Side-chain replacements in a minibinder against an ester cyclase

Target, an ester cyclase from Pseudomonadota: MSPNLADLYSDYIACLNAQDWENLGHFVHPDVVHNAKPLGLHGYRSMLEADYRAIPDLRFAIEFLVIDPPKLAARLAFNCTPVGEFLGLAVNGTRISFAENVFYAFEDGRIREVWSVIDKVAIEAQLRSA

Starting binder, 74 residues: QSFRESFVRYVKRALSIKGSGEGKIKALERLLAKVEARIETVKASGHPNAPQQLADLEEMREVILELIEEAKAQ

In silico complex, binder last:
Amino acid sequence: MSPNLADLYSDYIACLNAQDWENLGHFVHPDVVHNAKPLGLHGYRSMLEADYRAIPDLRFAIEFLVIDPPKLAARLAFNCTPVGEFLGLAVNGTRISFAENVFYAFEDGRIREVWSVIDKVAIEAQLRSA
Amino acid sequence: QSFRESFVRYVKRALSIKGSGEGKIKALERLLAKVEARIETVKASGHPNAPQQLADLEEMREVILELIEEAKAQ
């Protein structure tokens, strides 16, 4: 099956939520660039592994997608508990909810470039009221 | 689409490159072992979101076991 980009992306998110790093290369290009950094597949995996160390209960949830192949934008929702510092903020086990708005460019059915912004202001506001 | 449907689709896509039924069973068994190890880690964690994590992981486990049985029947 040559699925549409929405199905491919949903499968990628399932791969992340399974923490199935051995199969990440089915979805992520070897030369992937993330926020202007040429991480490559190994760097991309290392970033995700570090995210799960910082946030052991991390779960990626798709709120909605906007698709214009080979581009896709996702709004991702998170409800999780960073164990220490996250984005320079002393979260220290406080349960937080936040969004990530992220654009992707795909090449040969794999993520080639990523532009991501996390709503850090929303996290800051929650930490002040905790 | 439900979490189960997305996970089934993901696993089948990941298996499509294995070539043989025996190779698919081995890949599924490796994934199963990882999921089971994570279940034990989450049970011990005490994290506030552990119940949801466990529900997701148990569903992954069920799917993998079903897919193993399917692969064996072929």
């Amino acid at each position: 099956m040559s699925p549409n980009l929405a199905d491919l992306y949903s499968d990628y998110i399932a791969c992340l939520n399974a923490q199935d790093w051995e199969n990440l290369g089915h979805f992520v290009h070897p030369d992937v660039v993330h926020n202007a950094k040429p991480l490559g597949l190994h760097g991309y995996r290392s970033m995700l592994e570090a995210d799960y160390r910082a946030i052991p209960d991390l779960r990626f949830a798709i709120e909605f997608l906007v698709i214009d192949p080979p581009k896709l934008a996702a709004r991702l929702a998170f409800n999780c508990t960073p164990v220490g510092e996250f984005l320079g903020l002393a979260v220290n086990g406080t349960r937080i909810s936040f969004a990530e708005n992220v654009f992707y460019a795909f090449e040969d059915g794999r993520i080639r470039e990523v532009w991501s912004v996390i709503d850090k202001v929303a996290i800051e506001a929650q930490l002040r009221s905790a | 689409q439900s979490f189960r449907e997305s996970f089934v689709r993901y696993v089948k896509r990941a298996l499509s490159i294995k070539g043989s039924g025996e190779g698919k069973i081995k890949a599924l068994e490796r994934l199963l072992a990882k999921v089971e190890a994570r279940i034990e880690t989450v049970k011990a964690s005490g994290h506030p979101n552990a119940p949801q994590q466990l529900a997701d992981l148990e569903e992954m486990r069920e799917v993998i076991l079903e897919l193993i049985e399917e692969a064996k029947a072929q």

Binder helix 1 lies against a helical patch that includes target D11, A14, C15, A18 and F27. Helix 2 reaches target Q19 and E22, while helix 3 and the loop before it meet target P56, D57 and R59. All structures and binding changes here come from computational prediction, not measurement. Each mutant is built on the reference, the best design so far, which is initially the starting binder.

R9K+R38F alters two binder arginines: R9 forms a salt bridge with target D11, and R38 hydrogen-bonds to the backbone of target A18. Judged against the reference, the predicted hold is far looser. No reliable pose emerges, so the loss cannot be traced to either replacement.

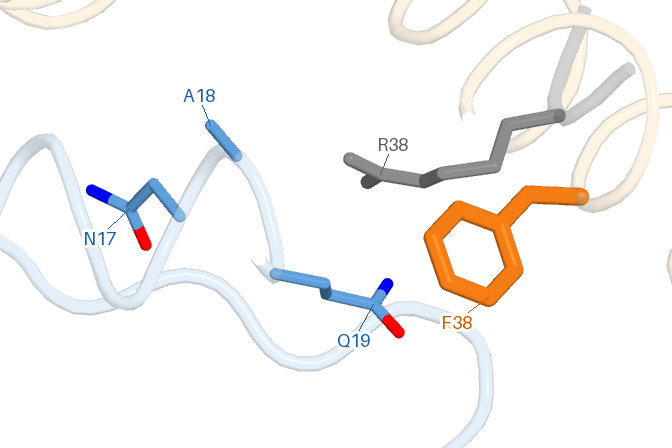
R38F near target N17, A18 and Q19, with the old side chain gray, the new one orange and target residues blue. Here and below, any dashes link polar atoms that lie close in one sampled model; some don't hold up in repeat predictions, and the text doesn't count them.

F7D replaces a helix 1 ring that rests on target A18. This mutant is predicted to bind far more weakly, and its placement is uncertain. A carboxylate probably suits this small nonpolar contact poorly.

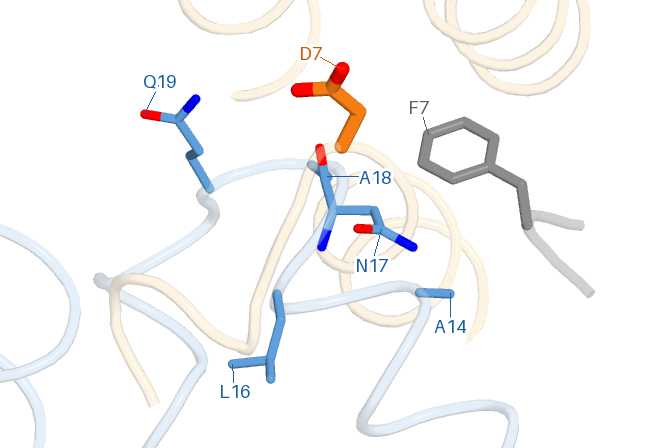
F7D laid onto the earlier pose, near target A14, N17 and A18.

Y10I+A55K changes Y10 in helix 1, which touches target D11, A14, C15 and F27 and hydrogen-bonds to D20, and A55 in helix 3, which has no steady contact. The computed effect is strongly favorable, and this becomes the reference. I10 sits against target A14, C15, N23 and F27, while binder F3 gains target A14 and A18 and binder S6 bonds to target D11. The smaller side chain may let helix 1 settle closer, though K55, still without a partner, could contribute.

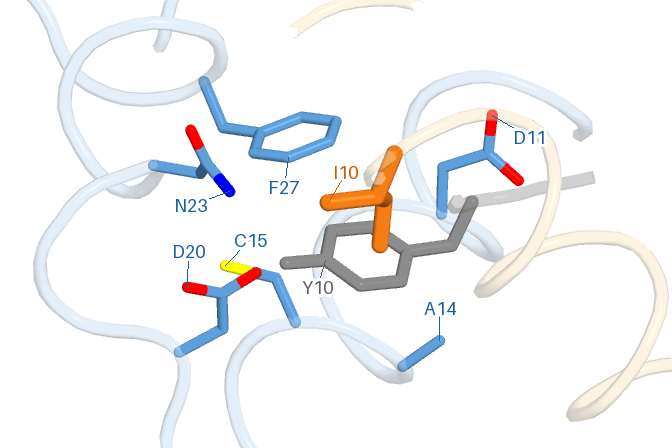
Y10I among target A14, C15, D20, N23 and F27.

R9N removes the helix 1 charge paired with target D11. Bearing it, the binder is expected to bind much less strongly. N9 only grazes D11, and a new hydrogen bond to that residue from binder Q1 apparently cannot make up for the salt bridge.

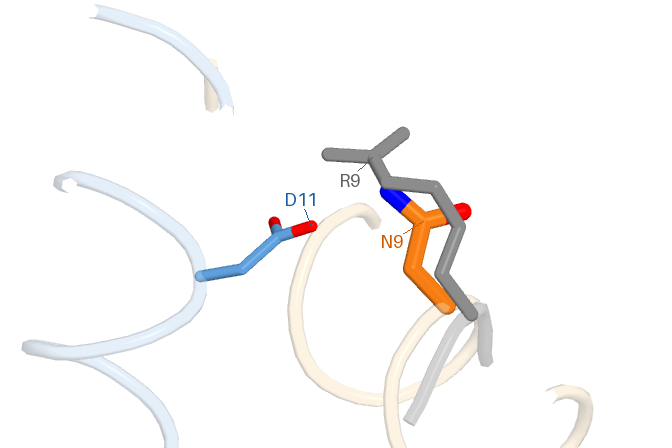
R9N beside target D11.

Q52K changes a helix 3 glutamine lying against target R59. The modelled hold is looser than that of the reference. K52 hardly reaches R59, possibly through charge repulsion, and binder P48 loses target T81.

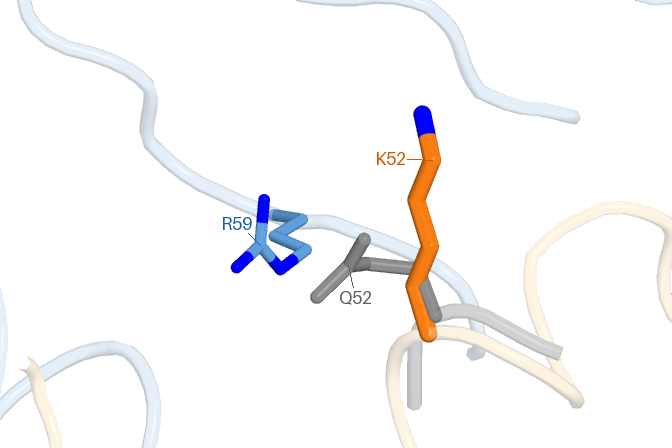
Q52K beside target R59.

L31K+E62S changes residues in helices 2 and 3, neither in steady contact with the target. This mutant is predicted to bind more strongly and becomes the reference. K31 forms a salt bridge with target D20, the likelier source of the gain since S62 stays out of contact.

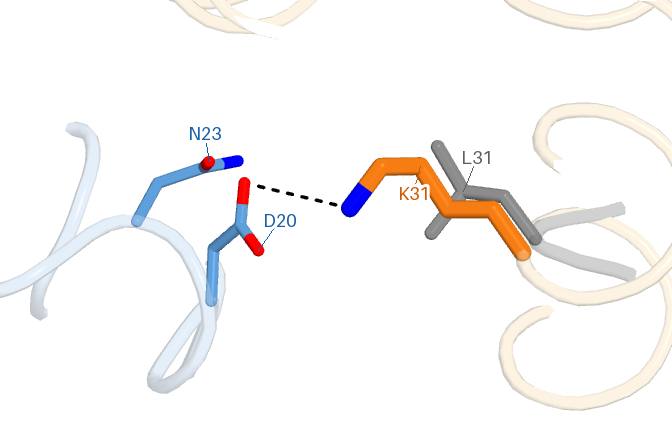
L31K near target D20 and N23.

P48Q+D56W replaces a loop proline touching target T81 and R95 and a helix 3 aspartate paired with target R59. The predicted effect is strongly unfavorable, with no dependable pose. Loss of the salt bridge, a more flexible loop or both could be responsible.

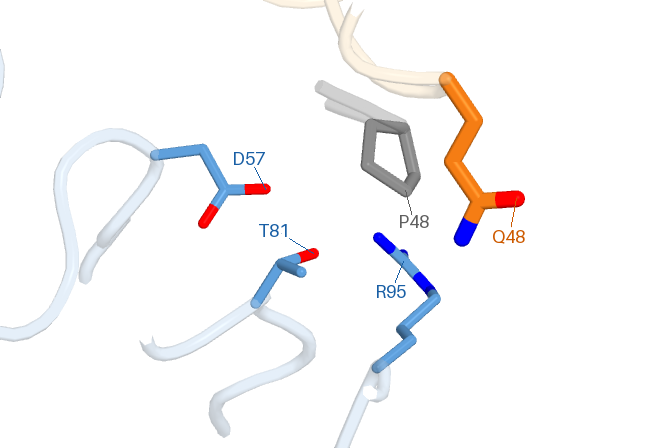
P48Q laid onto the earlier pose, near target D57, T81 and R95.

K31R+N49R changes the partner of target D20, along with a helix 3 asparagine that hydrogen-bonds to target R95 and the backbone of D57 and N79. With both, the binder is expected to bind much less strongly. R31 keeps its salt bridge, whereas R49 loses the backbone bonds and brings positive charge close to R95, making it the likelier cause.

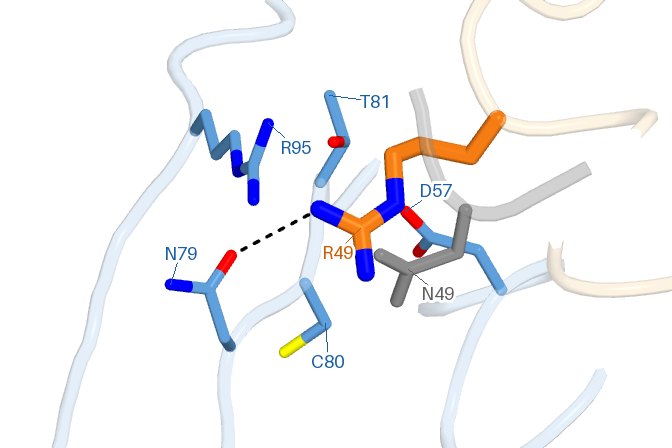
N49R among target D57, N79 and R95.

A14T+H47R changes binder A14 in helix 1, which grazes target N23, and loop residue H47, which rests on target P56 and D57. Against the reference, the computed hold is far looser. R47 keeps both neighbors, and T14 bonds to target N23 and H26, while binder R13 loses its bond to H26. That exchange may be costly, but does not clearly explain so large a drop.

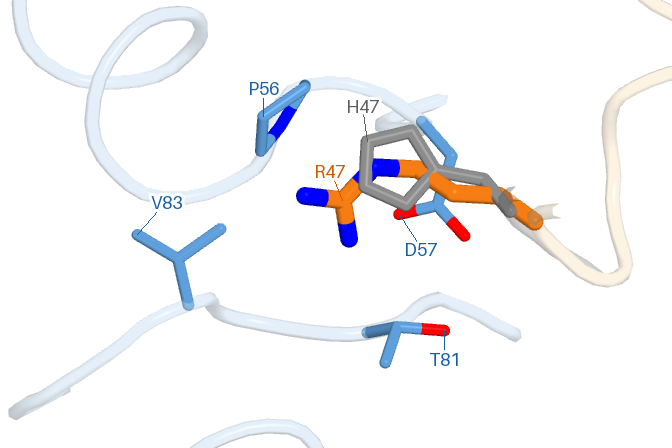
H47R near target P56, D57 and T81.

F7M+N49T alters the ring on target A18 and the asparagine bonded to target D57, N79 and R95. This mutant is predicted to bind far more weakly. M7 touches target A14 and A18, while binder I10 loses target A14. T49 bonds only to D57, so the lost links to N79 and R95 plausibly contribute.

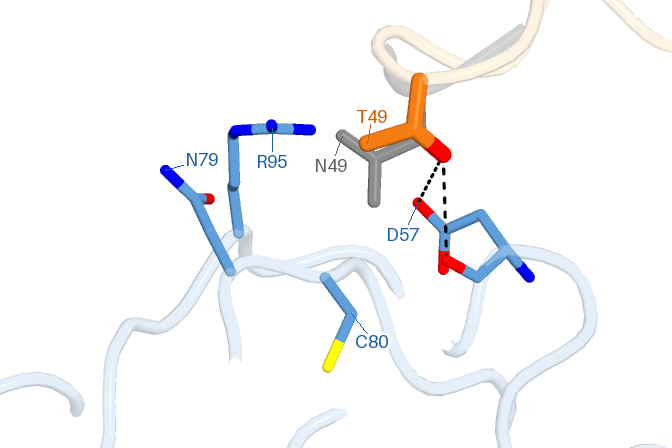
N49T near target D57, N79 and R95.

R13E+Q53V replaces a helix 1 arginine hydrogen-bonded to target H26 and a helix 3 glutamine bonded to the backbone of target P56. The modelled effect is strongly unfavorable, and the binder finds no convincing position. Valine has no side-chain donor, and glutamate may be repelled by this acidic face of the target.

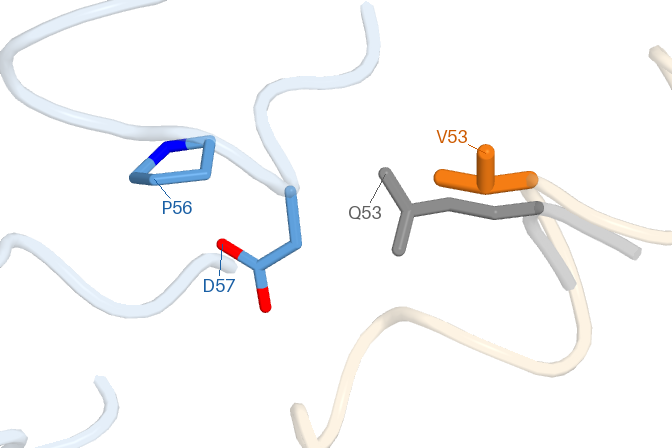
Q53V laid onto the earlier pose, beside target P56 and D57.

M60Y changes a helix 3 methionine resting on target A18. Bearing it, the binder is expected to bind more strongly, and it becomes the reference. Y60 keeps A18 and adds packing and a hydrogen bond with target D20, probably the source of the gain. Other contacts rearrange: binder F3 trades target A18 for I13, and binder R38 loses its bond to A18.

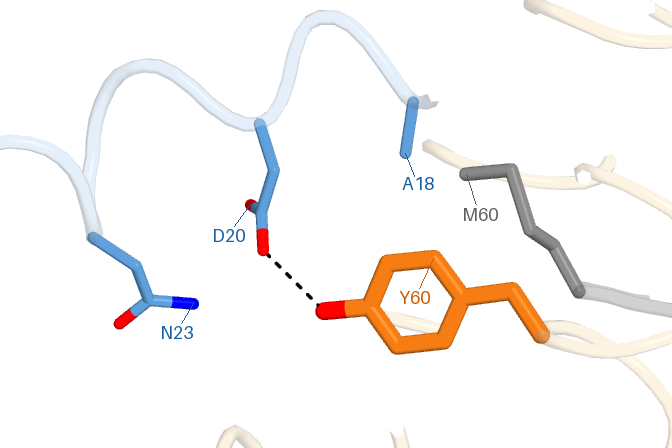
M60Y near target A18, D20 and N23.

F3A+Y60A removes two rings, one near the binder's N terminus on target I13 and A14, the other on target A18 and D20. The predicted hold is far looser than that of the reference. No trustworthy pose remains, and alanine is presumably too small at one or both positions.

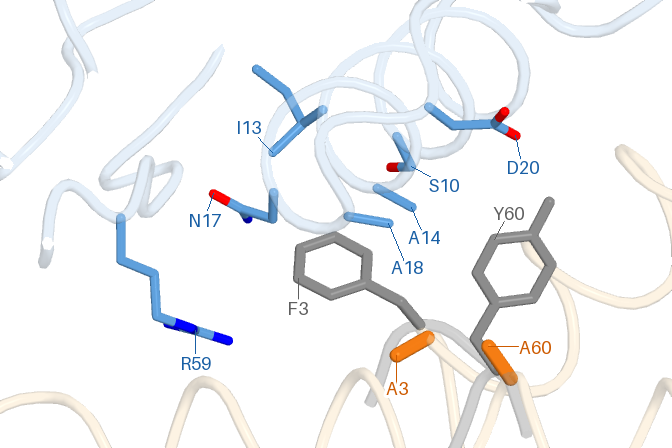
F3A+Y60A with target I13, A14, A18 and D20.

P48R replaces only the loop proline against target T81 and R95. This mutant is computed to bind more weakly. R48 lies against R95 and leaves T81, and binder N49 loses its own backbone's bond to target D57. Like charges and a disturbed loop are both plausible causes.

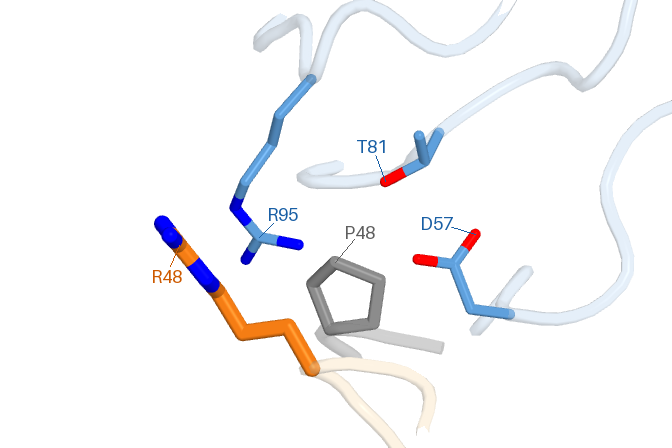
P48R near target D57, T81 and R95.

F3Y+I10K changes the ring on target I13 and A14 and the isoleucine on target D11, C15, N23 and F27. The predicted effect is strongly unfavorable. Y3 has no lasting contact, K10 keeps only D11, and binder F7 leaves target A18. Added polarity seems to weaken the packing along helix 1.

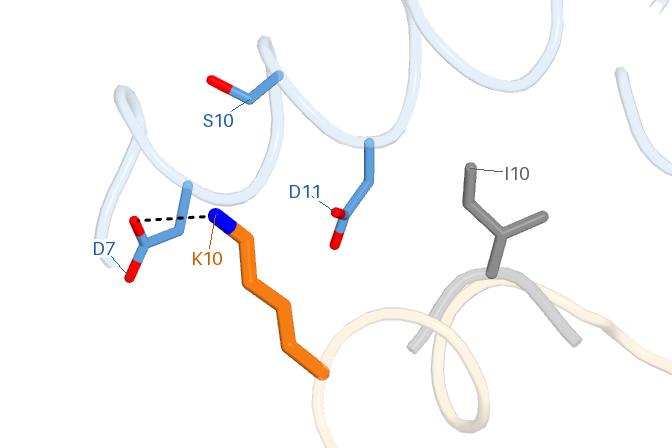
I10K near target D7, S10 and D11, with the old binder laid onto the new pose.

R13E+Q53F changes the arginine bonded to target H26 and the glutamine now bonded to the backbone of target P56 and L58. So altered, the binder is expected to bind much less strongly, and its pose is unresolved. Both Q53 mutants carry R13E, so the charge reversal alone could account for them.

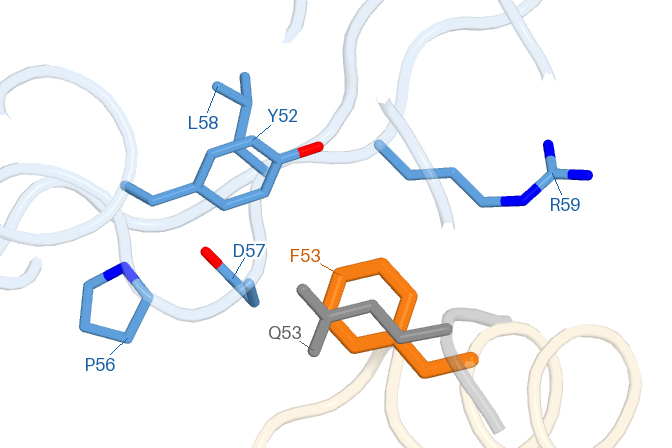
Q53F near target P56, D57 and L58.

A14F+H47W enlarges the binder alanine grazing target N23 and the histidine on target P56 and D57. Judged against the reference, the modelled hold is far looser. Both rings keep those neighbors, but the binder shifts, F3 losing target I13 and A14 and S6 its packing on target D11. The extra bulk may push it out of place.

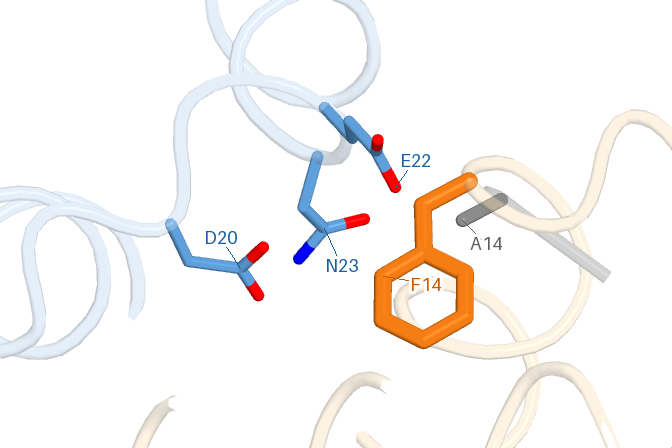
A14F near target D20, E22 and N23, with the old binder laid onto the new pose.

I10V+D56H shortens the isoleucine on target C15 and F27 and replaces the aspartate paired with target R59. This mutant is predicted to bind far more weakly, without a reliable pose. As with D56W, the missing acid is a suspect, although thinner packing by valine may also matter.

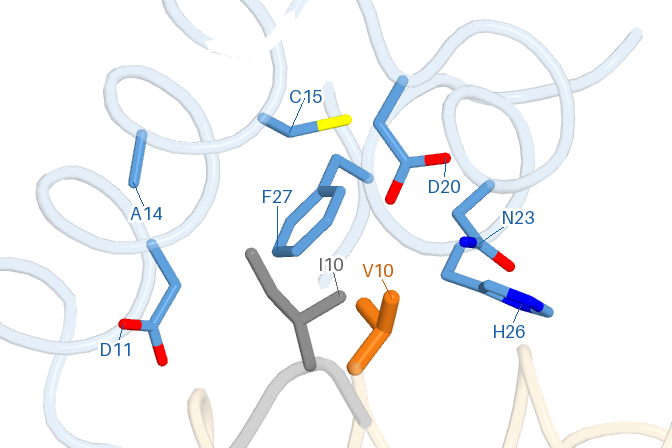
I10V among target D11, C15, N23 and F27.

The best design carries Y10I+L31K+A55K+M60Y+E62S and is predicted to bind far more strongly than the start, with a confidently modelled interface.

Final binder: QSFRESFVRIVKRALSIKGSGEGKIKALERKLAKVEARIETVKASGHPNAPQQLKDLEEYRSVILELIEEAKAQ

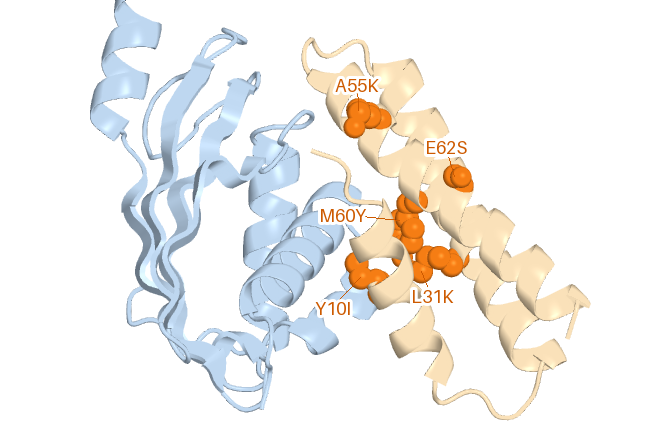
The final complex, with the target pale blue, the binder pale orange and side chains that differ from the start as orange spheres.

The predictions favor nonpolar side chains at binder F3, F7 and I10, covering target I13, A14, C15, A18 and F27, and a tyrosine at binder position 60 that joins packing to a hydrogen bond with target D20. Around these they favor complementary charges: binder R9 for target D11, K31 for target D20 and E22, R30 and K34 for target E22, and D56 for target R59. Binder R13 bonds to target H26, while the amides of binder N49 and Q53 hold target backbone, with P48 in the adjoining loop.

They disfavor an acid at binder position 7, loss of the charge at 9, and positive charges near target R59 or R95. Lysine at binder position 10, glutamate at 13 and larger residues at 14 and 47 also look best avoided, though that evidence comes only from paired replacements.